Client: The target is a C4-type zinc ribbon domain-containing protein from Eisenbacteria bacterium: MNDQLQALVALQDLDLLIREAKDPERATQEEELGFPLGGVDKLERTRERLAKQIDDRLLQLYERMSRRYDRVVVRVEGSVCLGCFMGLPTAATRRVSDSRRVENCENCGRILYRI

The starting antibody Fv, numbered sequentially along each chain, is: VH: EVQLVQSGAEVKKPGESLRISCKGSGYTFTRYEIEWVRQMPGKGLEWMGDIYPDNSDTNYSPSFQGHVTISADKSISTAYLQWSSLKASDTAMYYCARGTKKGPGALSYWGQGTLVTVSS VL: DIVMTQTPLSLPVTPGEPASISCKSSQSVLSFFGLKIIPTWYLQKPGQSPQLLIYWTSNRASGVPDRFSGSGSGTDFTLKISRVEAEDVGVYYCQNSNVFSFTFGQGTKLEIK

Co-folded model of the target and the binder:
């Protein structure tokens, strides 16, 4: 998995944490239990730093897709997209293994990676 | 249950300003884009643009860039479509819509529409 | 710019008969990263808001009867209704539902003849 896809997977994990931290229901529950809510600023600063390591075009693609998918960057297991669970053609599966290119699922459009 | 409720029909004259609204309920408003779609009388659907209410990031179809303003007030779960100076050609039905995060941007929820009539 | 072209634009059908609507995109991919066209289909019944029928080329939305099916690849996509019912009257739209823009076809008006 190339460095750009690694950074993008990390960004996605961070964005999920930020979204959970901003959830009004969770924030209200944490205040009622006495937990501090100050961590969102730190997460957002970390996001800013990580995003600078990602190619601008790839970041733009990710950000657009993340408004329409909860998980944008997904793993291929065997020949299966773990975002939509549909099979991929053999040629598409080989292209995911080519670390020089970003590949998308031809069924759901998610960005694919393989470990 | 997810609902998008739009403001009522408007009758306006050319040159007047107008803001119409789309209120979302039954979901976390800031997590989903709101799309605006125009349908001129007897015509098909046209995508106008969208907004991501979390950060107010907006995108416009080239046909609508500079003609309308899309905005949102996340504190009241409401998106807006606004004209500074209406034209007769703005007479249309306007829909807001929201996608689901389980599909490729498909618009699963639609408002009831706001009919805007601009005539002298 | 992706253009979605529907044929036919008007489709009179006898109840109980099959119907088929074609949607052709001007390109098989968007220019950015080669993202594929993944069409979505809507029905707008008379006097109503549009409703989602098919997403991801062939997936039926919740509550959509199994007489509706979608298929296609590349630039050529099809919506089929195996047996048209009176409630299917309306205008059908295909749409490019990729992440950067939405582009609708012109619509196909299905009528009972």
């Amino acid at each position: 998995m190339n460095d750009q896809l690694q950074a993008l997977v990390a960004l996605q994990d961070l964005d999920l944490l930020i979204r959970e931290a901003k959830d009004p229901e969770r924030a209200t529950q944490e205040e009622e239990l006495g937990f501090p809510l100050g961590g969102v600023d730190k997460l957002e600063r970390t996001r800013e730093r990580l995003a600078k390591q990602i190619d601008d075009r790839l970041l733009q693609l990710y950000e657009r897709m993340s408004r329409r998918y909860d998980r944008v960057v997904v793993r291929v297991e065997g020949s299966v997209c773990l975002g939509c669970f549909m099979g991929l053609p053999t040629a598409a599966t080989r292209r995911v293994s080519d670390s020089r290119r970003v590949e998308n699922c031809e069924n759901c459009g998610r960005i694919l990676y393989r470990i | 249950e997810v609902q998008l409720v739009q403001s009522g029909a408007e009758v306006k004259k050319p040159g007047e300003s107008l803001r119409i609204s789309c209120k979302g309920s039954g979901y976390t408003f800031t997590r989903y884009e709101i799309e605006w779609v125009r349908q001129m009388p007897g015509k098909g659907l046209e995508w106008m643009g969208d907004i991501y209410p979390d950060n107010s990031d907006t995108n416009y179809s080239p046909s609508f860039q500079g003609h309308v303003t899309i905005s949102a007030d996340k504190s009241i779960s409401t998106a807006y479509l606004q004209w500074s100076s209406l034209k007769a050609s703005d007479t249309a039905m306007y829909y807001c819509a929201r996608g689901t995060k389980k599909g490729p941007g498909a618009l699963s929820y639609w408002g009831q529409g706001t009919l805007v009539t601009v005539s002298s | 710019d992706i253009v979605m072209t529907q044929t036919p634009l008007s489709l009179p059908v006898t109840p109980g008969e099959p119907a088929s609507i074609s949607c052709k995109s001007s390109q098989s991919v968007l220019s950015f990263f080669g993202l594929k066209i993944i069409p979505t289909w809507y029905l707008q019944k008379p006097g109503q808001s549009p409703q989602l029928l098919i997403y991801w080329t062939s997936n039926r939305a919740s509550g959509v009867p199994d007489r509706f099916s979608g298929s296609g690849s590349g630039t050529d996509f099809t919506l089929k209704i195996s047996r048209v019912e009176a409630e299917d009257v309306g205008v059908y739209y295909c749409q490019n539902s990729n992440v950067f823009s939405f582009t609708f076809g012109q619509g196909t008006k299905l009528e009972i003849k």

Consultant: Every structure here, and every gain, loss or lack of change in binding, is a computational estimate rather than a measurement.

Client: What happens with heavy D57->Y and light L35->S?

Consultant: Heavy D57 forms a salt bridge with target R67, and light L35 rests against target N104. The pair is predicted to diminish binding sharply. No reliable pose emerges, so the new contacts are unknown. Giving up a charge pair and a nonpolar contact together may explain the drop.

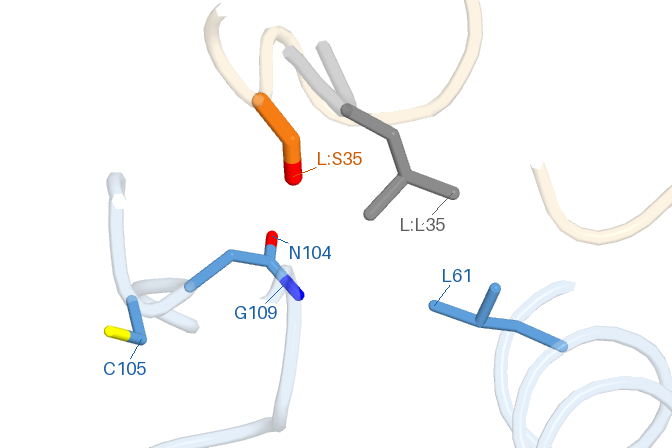
Light L35->S is shown near target L61, N104, C105 and G109, with the old side chain gray, the new one orange and target residues blue. The close-ups each come from a single predicted structure, whose polar contacts are dashed; the text goes by what most predictions agree on, which may be fewer bonds.

Client: What about heavy G103->A with light L35->G?

Consultant: Heavy G103 only grazes target R68 and Y69, while light L35 lies on target N104. Predicted binding is essentially unchanged, so the baseline stays. Heavy A103 makes no lasting contact, and light G35 just brushes target N104. The leucine seems dispensable here, although the two edits could offset each other.

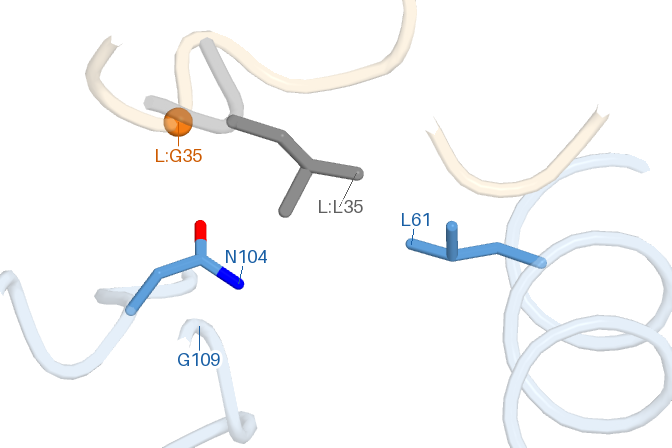
Light L35->G is shown with target L61, N104 and G109.

Client: How do heavy R31->I and heavy G105->Y fare?

Consultant: Heavy R31 pairs with the charge of target D70, and heavy G105 sits at the fringe of target R68. The predicted effect is negative, and the pose is too uncertain to read. Isoleucine cannot form the salt bridge, and tyrosine may crowd the CDR-H3 loop, but either explanation is tentative.

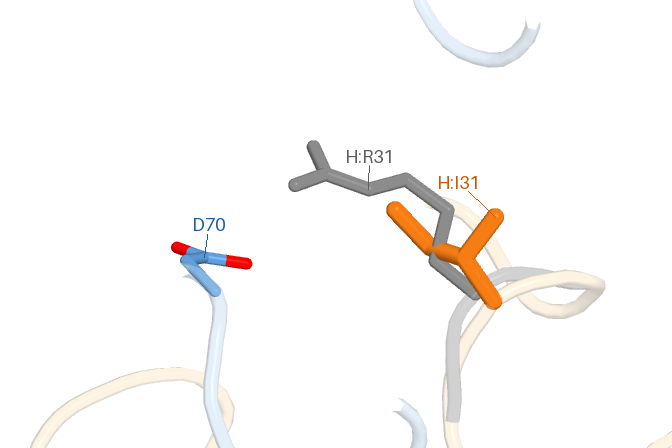
Heavy R31->I is overlaid on the earlier design's pose, beside target D70.

Client: And heavy E33->V with light F102->Y?

Consultant: Heavy E33 makes salt bridges to target R67 and R68, and light F102 lies against that same R68. This design is predicted to bind better and becomes the baseline. Heavy V33 packs against both arginines, while light Y102 keeps the ring contact and adds a hydrogen bond to target R68. Heavy G103 also gains a backbone hydrogen bond to it. With heavy E35 and D50 already supplying negative charge, packing and hydrogen bonding may be more useful than another acid, though neither edit can be credited alone.

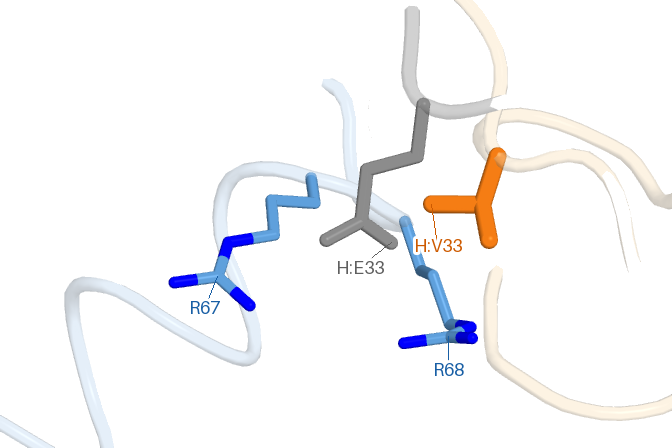
Heavy E33->V is shown with target R67 and R68.

Client: What do light F33->R and light G34->A do?

Consultant: Light F33 nestles among target R57, L58, L61 and V102, and light G34 skims target N104. Together the edits are predicted to diminish binding greatly. Light R33 only grazes target V102 and N104, and light A34 holds no contact. A charged side chain probably suits this largely hydrophobic patch poorly, especially with a target arginine at its edge.

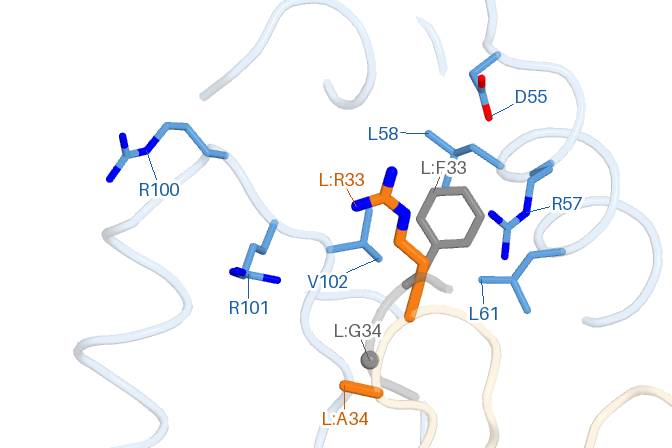
Light F33->R and G34->A are shown near target R57, L58, L61 and V102.

Client: Suppose we take heavy V33->P and light Y102->H?

Consultant: Heavy V33 contacts target R67 and R68, and light Y102 both packs against and hydrogen-bonds to the latter. The predicted effect is strongly negative. Heavy P33 scarcely reaches target R68, and the shorter light H102 has no stable contact. The likely cost is a looser enclosure around that arginine.

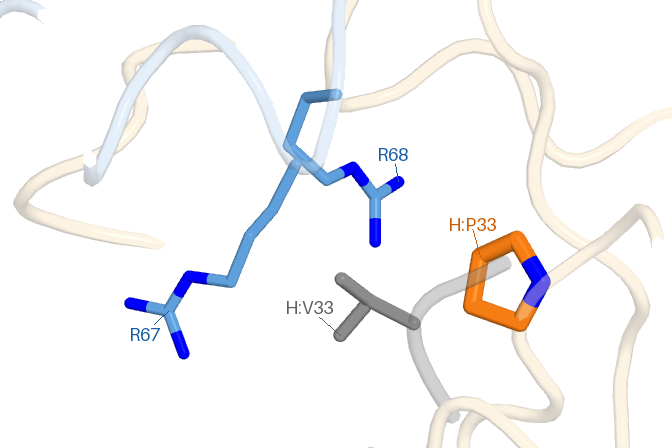
Heavy V33->P is shown beside target R67 and R68.

Client: What comes of heavy P104->Y and light V99->I?

Consultant: Heavy P104 rests on target Y69. Light V99 touches target M65 and hydrogen-bonds through its backbone to target R64. The design is predicted to bind worse. Both replacements touch more: heavy Y104 adds target R68, and light I99 adds packing on target L61 and R64. However, heavy K101 and G103 lose their hydrogen bonds to the target backbone, suggesting that the extra bulk displaces CDR-H3.

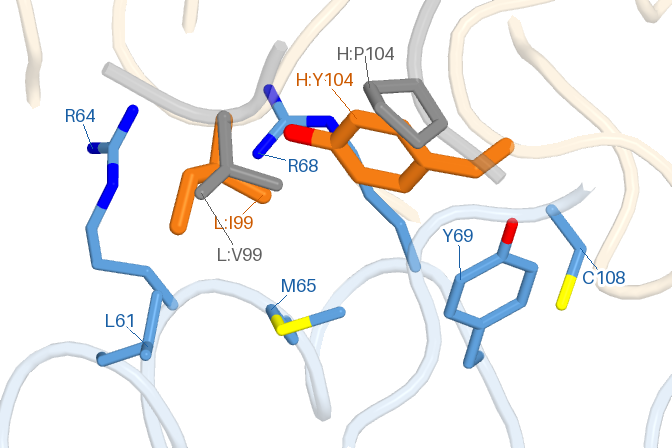
Light V99->I and heavy P104->Y are shown with target L61, R64, M65, R68 and Y69.

Client: How about light F32->Y, I38->T and F100->Y together?

Consultant: In the baseline, these light residues lie against target R57, N107 and L61, respectively. The model predicts much worse binding and gives no trustworthy pose. Each edit adds a hydroxyl to a nonpolar position, which can be costly if it is buried without a partner, but the loss cannot be assigned to any one of them.

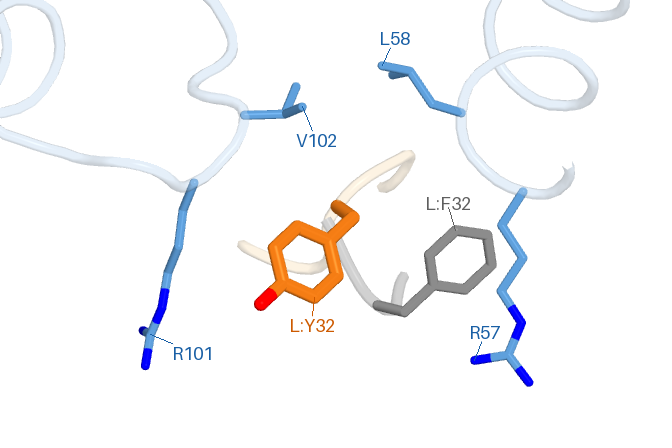
Light F32->Y is overlaid on the earlier design's pose, near target R57, L58, R101 and V102.

Client: What is the effect of light F32->V with light P39->V?

Consultant: Light F32 leans on target R57, whereas light P39 has no regular contact with the target. The pair is predicted to boost binding, and both edits enter the baseline. Light V32 hardly reaches target R57, and light V39 stays off the target, so their own contacts do not explain the gain. Elsewhere, heavy P104 picks up target R68 and light W56 picks up target C84, perhaps because a change in CDR-L1 shape reseats the binder.

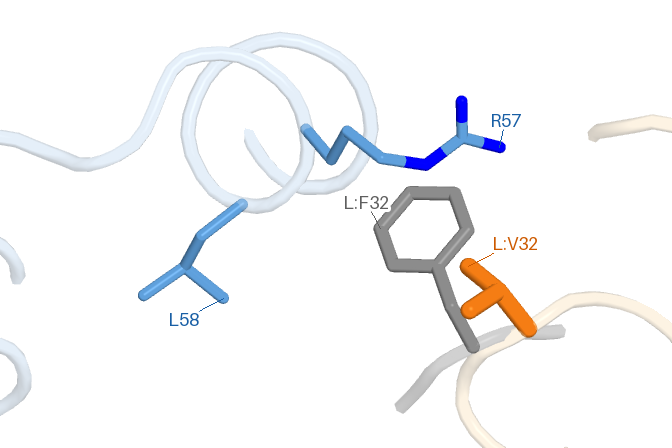
Light F32->V is shown with target R57 and L58.

Client: What if we combine heavy G105->F and light V32->Y?

Consultant: Heavy G105 has no persistent contact in this baseline, and light V32 just brushes target R57. The predicted effect is negative, and large. Heavy F105 presses on target R68 and light Y32 lands on target L61, while hydrogen bonds from heavy N59, K101 and G103 to target R64, R67 and R68 disappear. A ring in place of glycine may be pushing the heavy chain out of position.

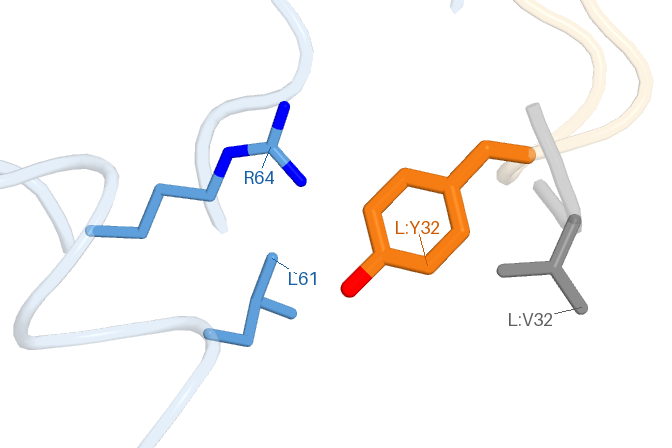
Light V32->Y is shown near target L61 and R64, with the old binder overlaid on the new pose.

Client: And heavy E35->D, light V32->Y and light S101->T?

Consultant: Heavy E35 forms a salt bridge with target R68, light V32 grazes target R57, and light S101 makes no consistent contact. This combination is predicted to bind better, and all three edits carry into the baseline. Heavy D35 keeps the salt bridge with a shorter side chain, light Y32 packs against target R57, and light T101 remains off the target. Aromatic rings pair well with arginine, which may contribute. Tyrosine is evidently acceptable at light 32, so its earlier losses probably reflect the accompanying edits or the different context.

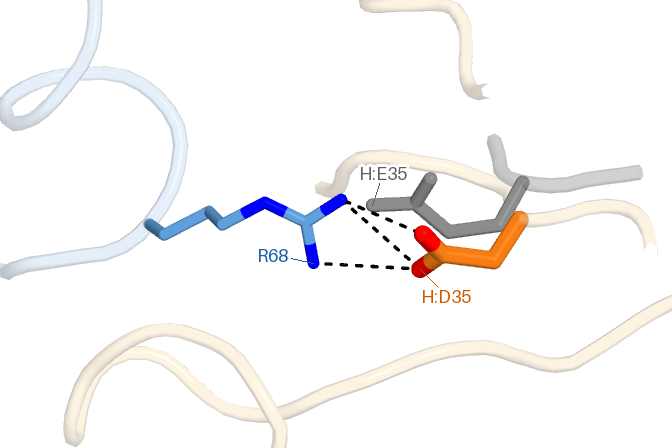
Heavy E35->D is shown with target R68.

Client: Where do heavy D50->W and light W56->H take us?

Consultant: Heavy D50 is another salt-bridge partner of target R68, and light W56 covers target C84, N107 and C108. They are predicted to diminish binding substantially. Heavy W50 lies against target R64 and R67 instead, and light H56 only skims target Y69. The design loses both a countercharge and a broad ring contact, and either could matter.

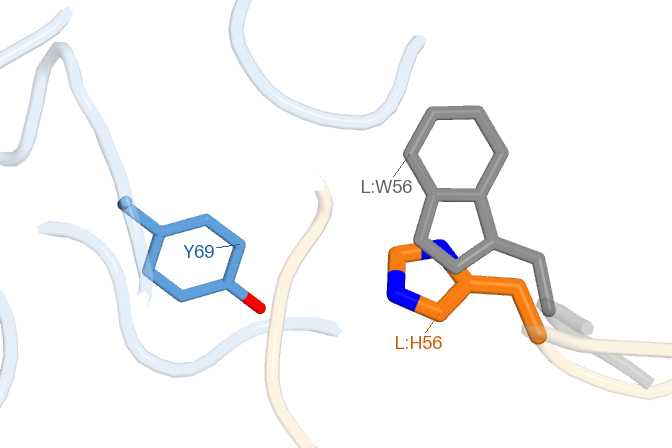
Light W56->H is shown near target Y69, with the old binder overlaid on the new pose.

Client: What about heavy V33->F, light F33->Y and light Y102->L?

Consultant: Heavy V33 touches target R67 and R68, light F33 fills the patch around target L58 and L61, and light Y102 hydrogen-bonds to target R68. Binding is predicted to be worse. Heavy F33 extends to target R64, and light Y33 keeps its packing while adding hydrogen bonds to target D55 and the L58 backbone. Light L102, though, nearly lets go of target R68, which may outweigh those additions.

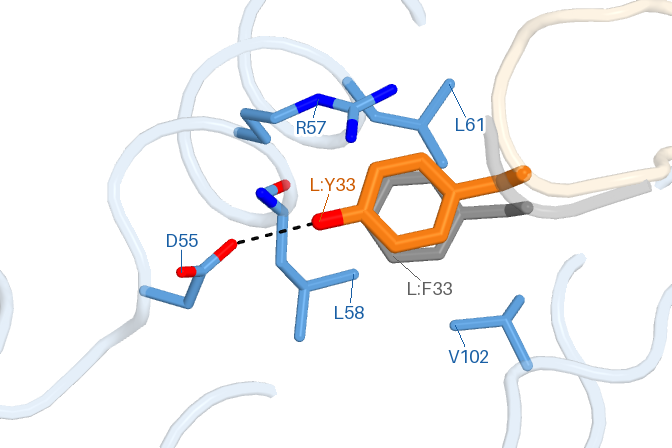
Light F33->Y is shown with target D55, R57, L58, L61 and V102.

Client: How does light L35->I with light K36->S turn out?

Consultant: Light L35 contacts target L61 and N104. Light K36 has a salt bridge to target E103, a backbone hydrogen bond to target N104 and packing on target E106, though it sits near the like-charged target R95. The predicted effect is negative. Light I35 preserves both contacts, but light S36 keeps only the backbone bond. That points to the lysine's acidic partners mattering more than its repulsion from the arginine.

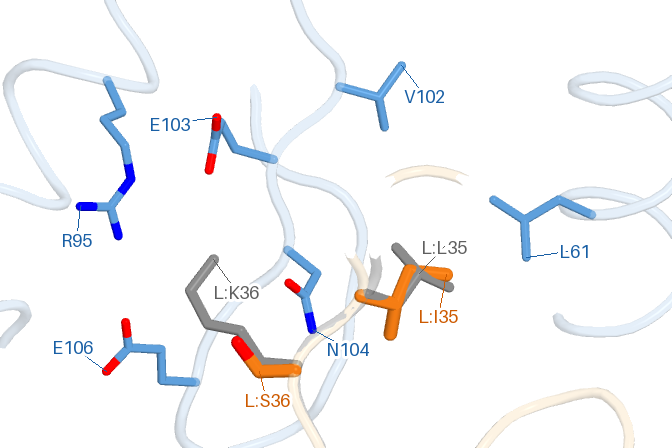
Light K36->S and L35->I are shown near target L61, R95, E103, N104 and E106.

Client: What follows from heavy G105->E and light F100->P?

Consultant: Heavy G105 lightly touches target R68, and light F100 lies across target L61 and R64. These edits are predicted to diminish binding. Heavy E105 gains a salt bridge to target R68, while light P100 offers only a backbone hydrogen bond to target R64. Heavy P104 also slips off target R68. Further charge pairing apparently does not make up for the lost packing or the lost glycine.

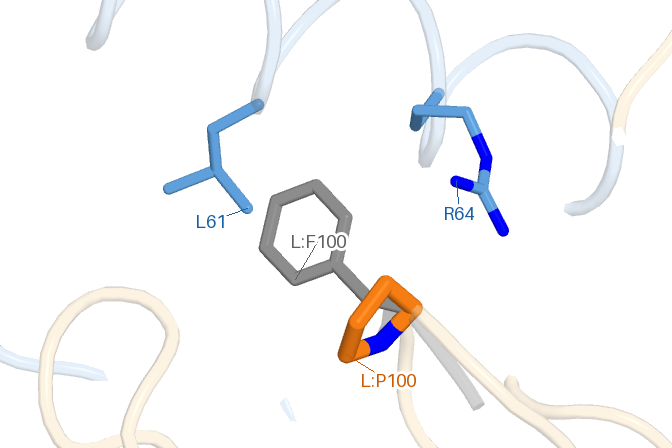
Light F100->P is shown with target L61 and R64.

Client: And heavy K102->R with light L35->N?

Consultant: Heavy K102 grazes target R68, Y69, C108 and R110, and light L35 sits against target L61 and N104. The design is predicted to bind worse. Heavy R102 remains peripheral, and light N35 merely brushes target G109. Light K36 switches from target E103 to E106 and loses its backbone bond, while light I38 leaves target C108. Since glycine was tolerated at light 35 in an earlier design, a shifted CDR-L1 seems a likelier cause than the missing leucine alone.

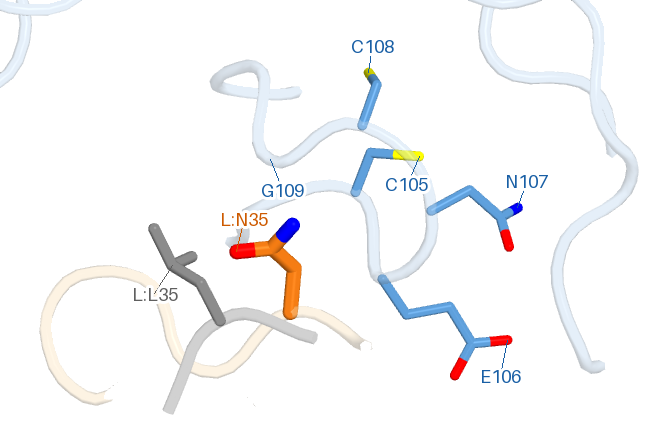
Light L35->N is shown near target C105, E106, N107, C108 and G109, with the old binder overlaid on the new pose.

Client: Which design is best overall?

Consultant: It is the baseline carrying heavy E33->V and E35->D with light F32->Y, P39->V, S101->T and F102->Y. It is predicted to bind far better than the start, with a confidently modelled interface.

Its sequence is: VH: EVQLVQSGAEVKKPGESLRISCKGSGYTFTRYVIDWVRQMPGKGLEWMGDIYPDNSDTNYSPSFQGHVTISADKSISTAYLQWSSLKASDTAMYYCARGTKKGPGALSYWGQGTLVTVSS VL: DIVMTQTPLSLPVTPGEPASISCKSSQSVLSYFGLKIIVTWYLQKPGQSPQLLIYWTSNRASGVPDRFSGSGSGTDFTLKISRVEAEDVGVYYCQNSNVFTYTFGQGTKLEIK

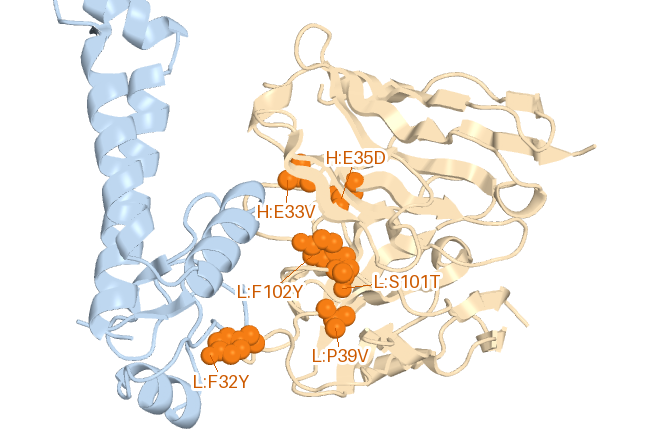
The whole final complex is shown with the target pale blue, the binder pale orange and side chains that differ from the start as orange spheres.

Client: So what does this target want from a binder?

Consultant: The predictions favor a close, mixed enclosure of target R67 and R68: acids at heavy 35, 50 and 57, a compact valine at heavy 33, and tyrosines at heavy 52 and light 102. CDR-H3 appears to do best with its hydrogen bonds to the target backbone intact and with heavy P104 and G105 retained.

On the light chain, they favor aromatics at 33 and 100 around target L61, tryptophan at 56 over target C84 and C108, and lysine at 36 near target E103 and E106. Light 32 and 35 seem more forgiving.

They disfavor positive charge at light 33, added bulk at heavy 104 or 105, and giving up the tyrosine at light 102 or the acids facing the arginines, apart from heavy E33. Because every design combines edits, these preferences are inferences, and extra contacts alone do not ensure better predicted binding.